User: The target is Initiator Rep protein domain-containing protein: MLQSPSSKLYQPKILQLHIINNAVYINNVKVVSEHSRMRLKIFHILLDQFLQDFKNGLPPEKYKFFDINQLAELLGIDSTTQNLEQKVRRPLNKMQQTIRESLSNELGIECNDVIESIGWPGYTGRDYGYRLNPFILSLSVAKPECTPCLSI

The starting nanobody, numbered sequentially rather than by an antibody scheme, is: QVQLQESGGGLVQAGGSLRLSCAVSGSFFMIFPMDWYRQAPGKQRELVASLLLSGITNYADSVKGRFTITRDNAKNTVYLQMNSLKPEDTAVYYCHADVIDYASGGRAYEYWGQGTQVTVSS

Co-folded model of the target and the binder:
Amino acid sequence: MLQSPSSKLYQPKILQLHIINNAVYINNVKVVSEHSRMRLKIFHILLDQFLQDFKNGLPPEKYKFFDINQLAELLGIDSTTQNLEQKVRRPLNKMQQTIRESLSNELGIECNDVIESIGWPGYTGRDYGYRLNPFILSLSVAKPECTPCLSI
Amino acid sequence: QVQLQESGGGLVQAGGSLRLSCAVSGSFFMIFPMDWYRQAPGKQRELVASLLLSGITNYADSVKGRFTITRDNAKNTVYLQMNSLKPEDTAVYYCHADVIDYASGGRAYEYWGQGTQVTVSS
Repeated sequence: MLQSPSSKLYQPKILQLHIINNAVYINNVKVVSEHSRMRLKIFHILLDQFLQDFKNGLPPEKYKFFDINQLAELLGIDSTTQNLEQKVRRPLNKMQQTIRESLSNELGIECNDVIESIGWPGYTGRDYGYRLNPFILSLSVAKPECTPCLSI
Repeated sequence: QVQLQESGGGLVQAGGSLRLSCAVSGSFFMIFPMDWYRQAPGKQRELVASLLLSGITNYADSVKGRFTITRDNAKNTVYLQMNSLKPEDTAVYYCHADVIDYASGGRAYEYWGQGTQVTVSS
């Protein structure tokens, strides 16, 4: 009887995404502060694409990844005069780390790939790419009892 | 259900300004994207401005530099600031959005407001 390997991510958790007062929450844990302007902007770029792919009915494996040049363009960062590693990749990596730590500290959940990346060192034919992970994030939620973003 | 309600239309002299508002009411999880369209008499409805969650905006060439779309997430309201208005801007303006609400099981549905008239006199 084959089950998924019990390596990392064998039991993918369906994590519920919320936006409340411009802050990003996963399972009611704030993971991106409304005051983290660059990180929040990057997250929203990834979310815009995630929602577009979701609306268009793409299978999860086909959801788009962005490389850092594409992210820089959408952020209005001139790649010919500015250091994309410093301006784009480092904030993105810090956001990945912050999300992981928040879920671990607040929920005891070990999840490294809410923002999924591909293109490790030595990966043939591709630079790093980033997307919100369609295999673990859900937009289908039960109605919360008391969320300001849902009040009339 | 979810409703989009426009306000702020009216009569204004050429060169003047108006700010349109579109308020979203009802029970929803997320709104994405939010847009303004307009339709002049005898013409097809056209996209005027679009606003994504990231803050990325797109504008029709005919309004670029004169119109600004913004959003207040706390009020679930989007605005269209219209400056340097011209008689050619006379139209019914519609708010449009994709809305993910709890009743839809997480699907996004298109919603339209009823429209607000903007009339620019010369």

Expert: All structures and binding effects here are computed, not measured.

User: Does the nanobody mutant Asp98→Glu outperform the starting design at binding?

Expert: No, it is predicted to underperform badly. Asp98 in CDR3 forms a salt bridge with target Lys55, whereas the mutant has no reliable binding pose. Glutamate keeps the charge, so side-chain length probably matters too. The start remains the working design.

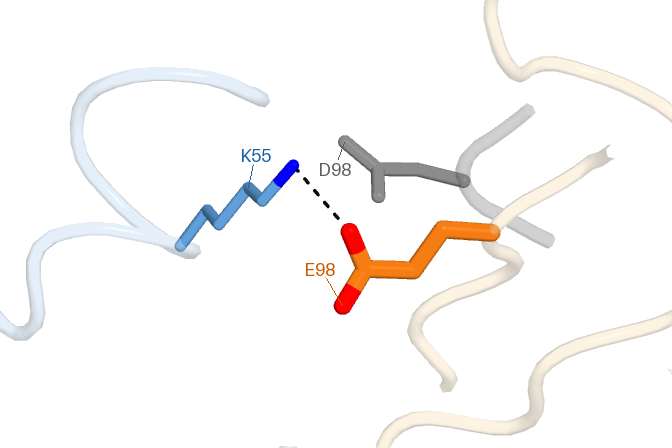
Asp98→Glu beside target Lys55, with the old side chain gray, the new one orange and target residues blue. These views use one predicted model apiece and draw its polar contacts as dashes; the text follows the consensus of the predictions, so the two can differ.

User: If Leu52→Lys were the only difference from the working design, would binding remain the same?

Expert: No, predicted binding would fall sharply. Leu52 in CDR2 rests against target Asp48. Lysine could in principle pair with that acid, but the mutant cannot be placed confidently, suggesting that leucine's shape counts for more than an opposite charge.

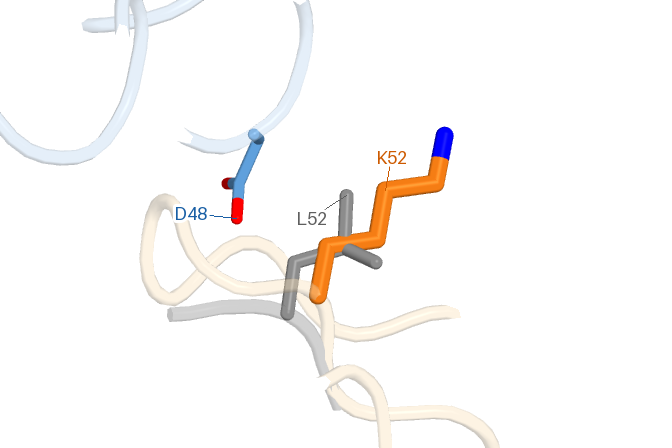
Leu52→Lys overlaid on the earlier pose, near target Asp48.

User: Does Pro33→Val + Met34→Ser leave binding unchanged?

Expert: No, predicted binding goes up, and this becomes the working design. Neither CDR1 position holds a steady target contact before or after, so the effect may be indirect, and neither substitution can be credited alone. Binder Ile56 and Ala108 now reach target Ile45 and Phe54, respectively, while some contacts disappear, including binder Asn73's hydrogen bond to target Asn22.

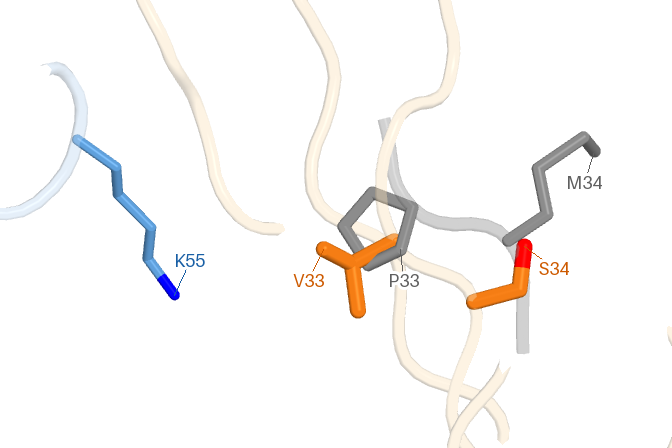
Pro33→Val + Met34→Ser, shown with target Lys55.

User: Sort Asp98→Tyr into one of three bins: stronger binder, weaker binder, or no change.

Expert: A much weaker binder, by prediction. A bulky neutral ring replaces the salt-bridge partner of target Lys55, and no dependable pose emerges. Together with the glutamate result, this points to a need for a short acid.

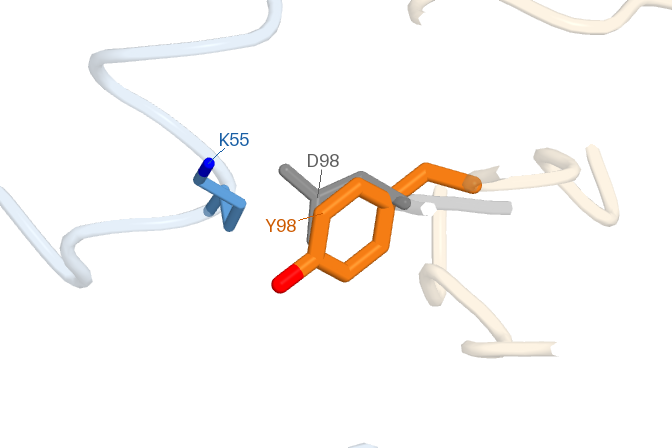
Asp98→Tyr beside target Lys55.

User: Explain whether Phe29→Tyr + Tyr102→Ile gains or loses affinity compared with the working design.

Expert: It loses a great deal of predicted affinity. In CDR1, Phe29 lies against target Ser140 and Val141, while Tyr29 hydrogen-bonds to the backbone of target Val141 and Lys143. In CDR3, Ile102 only grazes target Val141, which Tyr102 leaned on. The new bonds may not repay the lost ring, but the two effects cannot be separated.

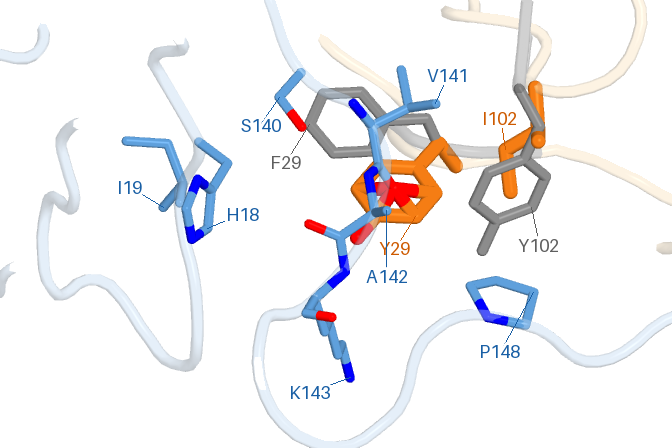
Phe29→Tyr + Tyr102→Ile, with target residues including Ser140, Val141 and Lys143.

User: Is Gly105→Arg a gain-of-affinity substitution?

Expert: No, it greatly reduces predicted affinity. Gly105 in CDR3 just brushes target Leu139, and with arginine the complex is uncertain. The loop may need glycine's small size or flexibility.

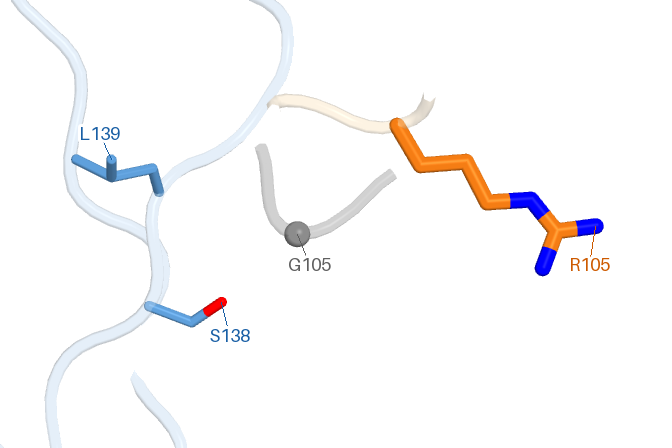
Gly105→Arg overlaid on the earlier pose, near target Ser138 and Leu139.

User: Does Ser54→Arg outperform the working design?

Expert: No, it is predicted to bind far less well. Ser54 in CDR2 nestles against target His44 and Ile45 and hydrogen-bonds to target Asp48 through both backbone and side chain. The mutant finds no convincing pose, probably because arginine is too large for this spot.

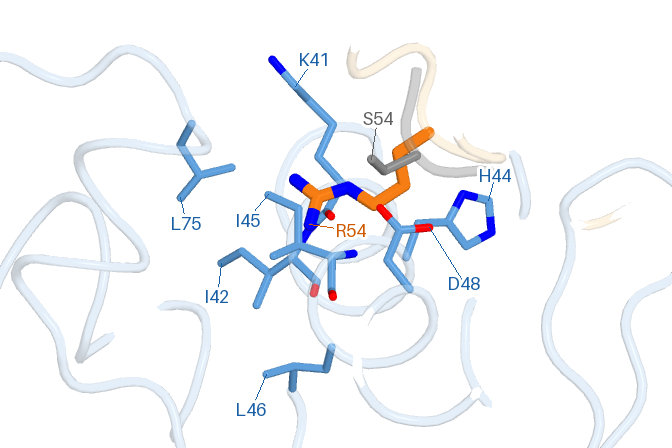
Ser54→Arg overlaid on the earlier pose, with target residues including His44, Ile45 and Asp48.

User: If Ser54→Thr + Ile100→Ala were the only difference, would binding remain the same?

Expert: No, it is expected to drop steeply. Threonine adds a methyl group beside serine's bonds to target Asp48, while alanine removes most of the CDR3 side chain that meets target Phe54 and Leu139. No trustworthy pose results, and either substitution could be responsible.

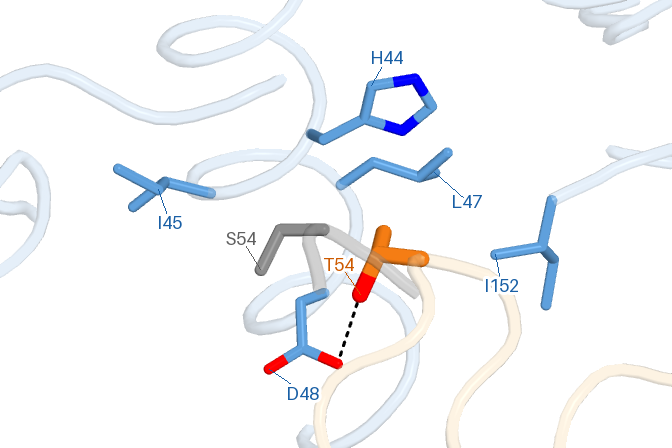
Ser54→Thr, with target residues including His44, Ile45 and Asp48.

User: Does Met30→Phe leave binding unchanged?

Expert: No, modelled binding goes up, making this the working design. Met30 in CDR1 only skims target Ile19 and Leu51, whereas Phe30 sits firmly against both, so the ring probably fills this hydrophobic patch better. The pose shifts, bringing binder Ile100 to target Leu51 and binder Tyr102 to target His18, though binder Phe32 leaves target Lys55.

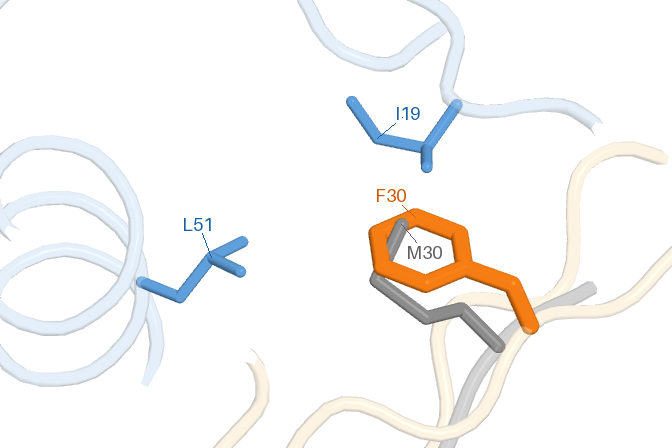
Met30→Phe beside target Ile19 and Leu51.

User: Where does Leu53→Asp + Asp98→Leu belong: stronger binder, weaker binder, or no change?

Expert: It is predicted to be a far weaker binder, with no well-defined pose. Leu53 in CDR2 contacts target His44 and Leu47, and its backbone bonds to target Asp48. Aspartate there would put like charges close together, while Leu98 gives up the salt bridge to target Lys55. Both could contribute.

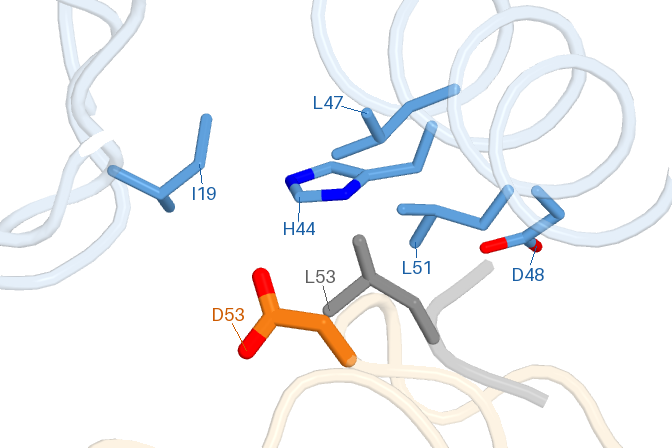
Leu53→Asp, with target residues including His44, Leu47 and Asp48.

User: Does Ile56→Leu gain or lose affinity?

Expert: It loses predicted affinity. Both isomers touch target Leu74 from CDR2, so the local contacts do not explain the result. Farther away, binder Tyr102 loses a hydrogen bond to the backbone of target Ile19.

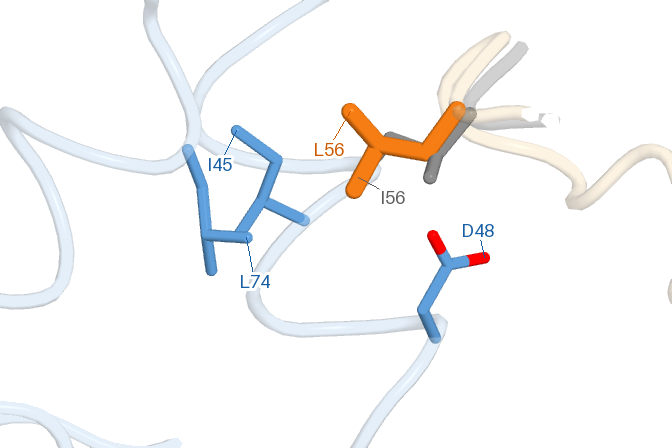
Ile56→Leu with target Ile45, Asp48 and Leu74.

User: Is Leu52→Val + Ile100→Arg a gain-of-affinity pair?

Expert: No, computed affinity falls a long way, and the nanobody adopts a different pose. Val52 gives up leucine's contact with target Asp48 and scarcely reaches target Gln52. Ile100 sat against target Leu51, Phe54 and Leu139, but Arg100 meets target His44 and forms a salt bridge with Asp48. That bridge apparently cannot replace the original packing.

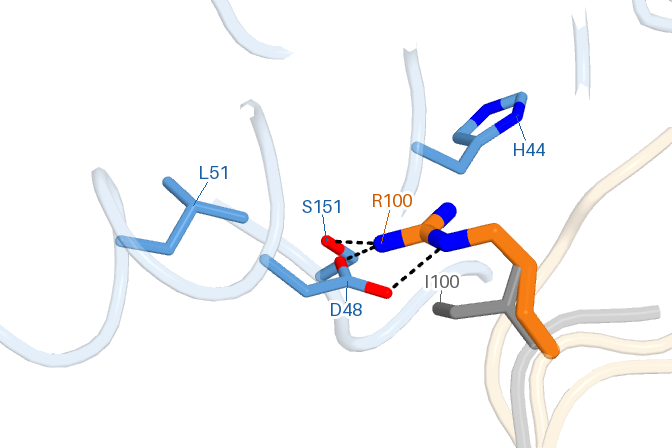
Ile100→Arg, with the earlier binder overlaid on the new pose, near target His44, Asp48 and Leu51.

User: Does Phe32→Val outperform the working design?

Expert: No, it falls far behind in the predictions. Phe32 in CDR1 presses against target Leu51, and the mutant has no secure placement. Valine may be too short to reproduce the ring's fit.

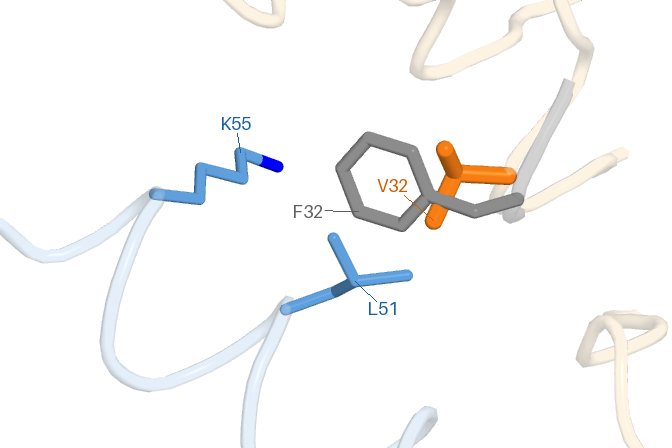
Phe32→Val overlaid on the earlier pose, near target Leu51 and Lys55.

User: With Leu52→His as the only difference, would binding remain the same?

Expert: No, predicted binding would decrease greatly. Histidine replaces the leucine lying against target Asp48, and the pose becomes unreliable. As with lysine, a polar group seems a poor substitute for leucine's fit, even beside an acid.

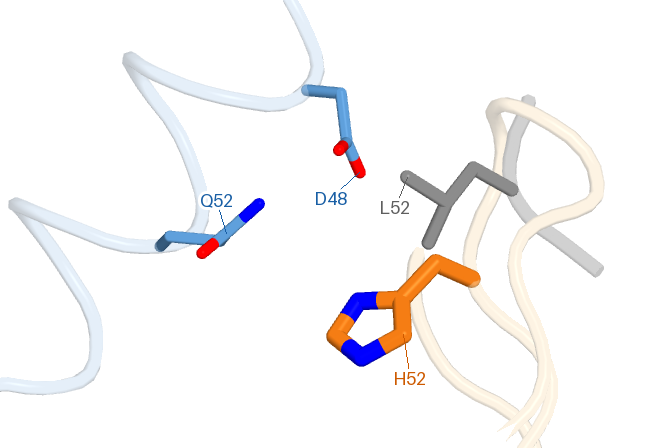
Leu52→His near target Asp48 and Gln52.

User: Does Phe32→Tyr leave binding unchanged?

Expert: No, modelled binding goes down sharply. Tyrosine still contacts target Leu51, but the pose shifts and binder Ala108 loses touch with target Phe54. With valine also disfavored, the site seems to want phenylalanine's particular shape, without an extra hydroxyl.

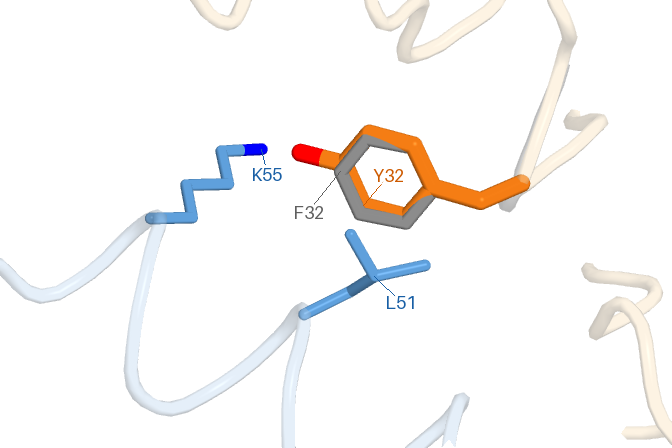
Phe32→Tyr near target Leu51 and Lys55.

User: Sort Phe28→Asp: stronger binder, weaker binder, or no change?

Expert: A stronger binder, as predicted, and it becomes the working design. Phe28 in CDR1 only grazes target Lys143 and Pro144, and Asp28 is just as lightly engaged with target His18. Binder Tyr102 gains a hydrogen bond to the backbone of target Leu17, so the benefit may be indirect.

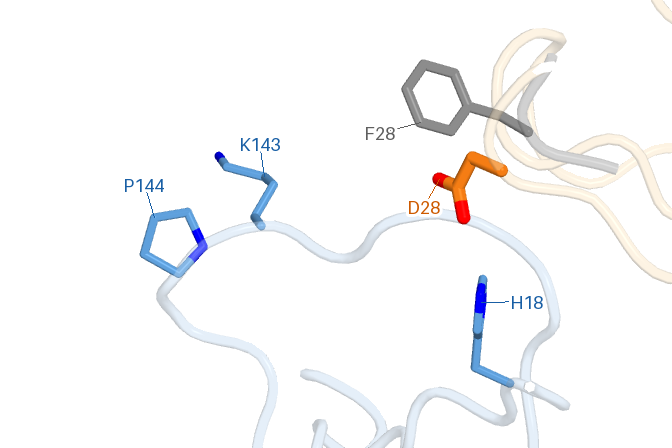
Phe28→Asp with target His18, Lys143 and Pro144.

User: Explain whether Leu53→Trp + Gly105→Ile gains or loses affinity.

Expert: It loses predicted affinity heavily. Trp53 keeps the backbone bond to target Asp48, still bonds to target His44 and reaches target Ile19, but leaves target Leu47. Ile105 has no steady contact where glycine brushed target Ser140. Binder Tyr102 loses its bond to target Leu17, and binder Glu110 its contact with target Lys55. Added bulk at either position could be the cause.

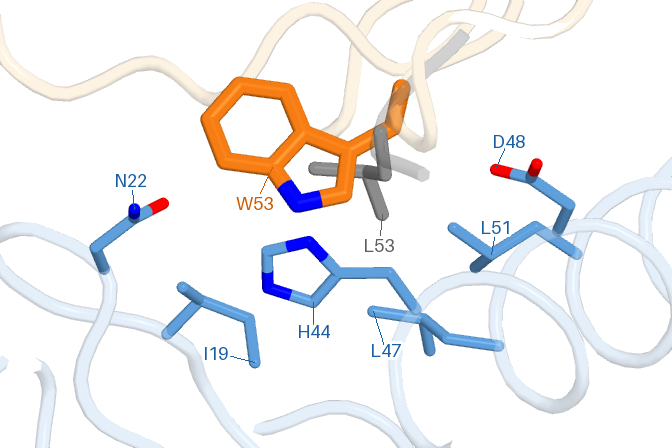
Leu53→Trp, with target residues including Ile19, His44, Leu47 and Asp48.

User: Is Phe32→Leu + Gly106→Leu a gain-of-affinity pair?

Expert: No, it is predicted to cut affinity severely, leaving the pose unresolved. Leu32 removes the ring against target Leu51, while Leu106 adds bulk where a CDR3 glycine skims target Phe54, Leu139 and Ser140. The other Phe32 mutants make the first suspect, but the second may matter too.

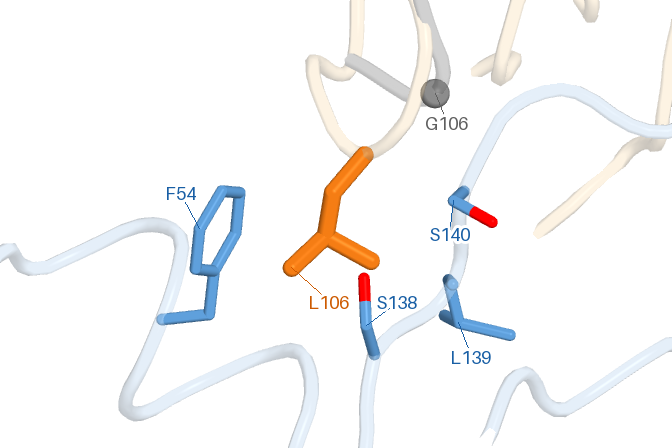
Gly106→Leu, with target residues including Phe54, Leu139 and Ser140.

User: Which design is best overall?

Expert: The one carrying Phe28→Asp + Met30→Phe + Pro33→Val + Met34→Ser. It has a confidently modelled interface and is predicted to bind far better than the start.

Its sequence is: QVQLQESGGGLVQAGGSLRLSCAVSGSDFFIFVSDWYRQAPGKQRELVASLLLSGITNYADSVKGRFTITRDNAKNTVYLQMNSLKPEDTAVYYCHADVIDYASGGRAYEYWGQGTQVTVSS

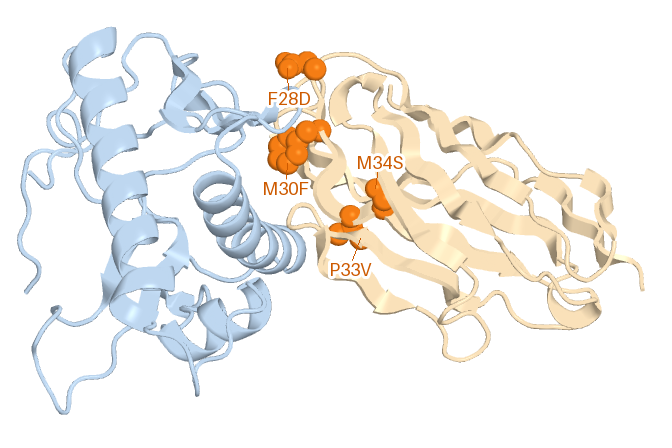
The final complex, with the target pale blue, the binder pale orange and side chains that differ from the start as orange spheres.

User: What does this target want from a binder?

Expert: The predictions favor close hydrophobic packing around target Leu51, supplied by binder Phe30, Phe32 and Ile100 and extending to target Ile19, Phe54 and Leu139. Along the target helix bearing His44 and Asp48, they favor leucines at binder positions 52 and 53 and a small serine at 54, with Leu53's backbone and Ser54 hydrogen-bonding to Asp48. Binder Ile56 is preferred to leucine against target Leu74.

Target Lys55 takes acidic partners, the short Asp98 and also Glu110, while binder Tyr102 bonds to the backbone of target Leu17.

The predictions argue against adding positive charges near target Asp48, altering binder Phe32 or Asp98, and enlarging binder Gly105 or, less certainly, Gly106. The predicted gains come instead from CDR1 positions that have little or no contact with the target to begin with.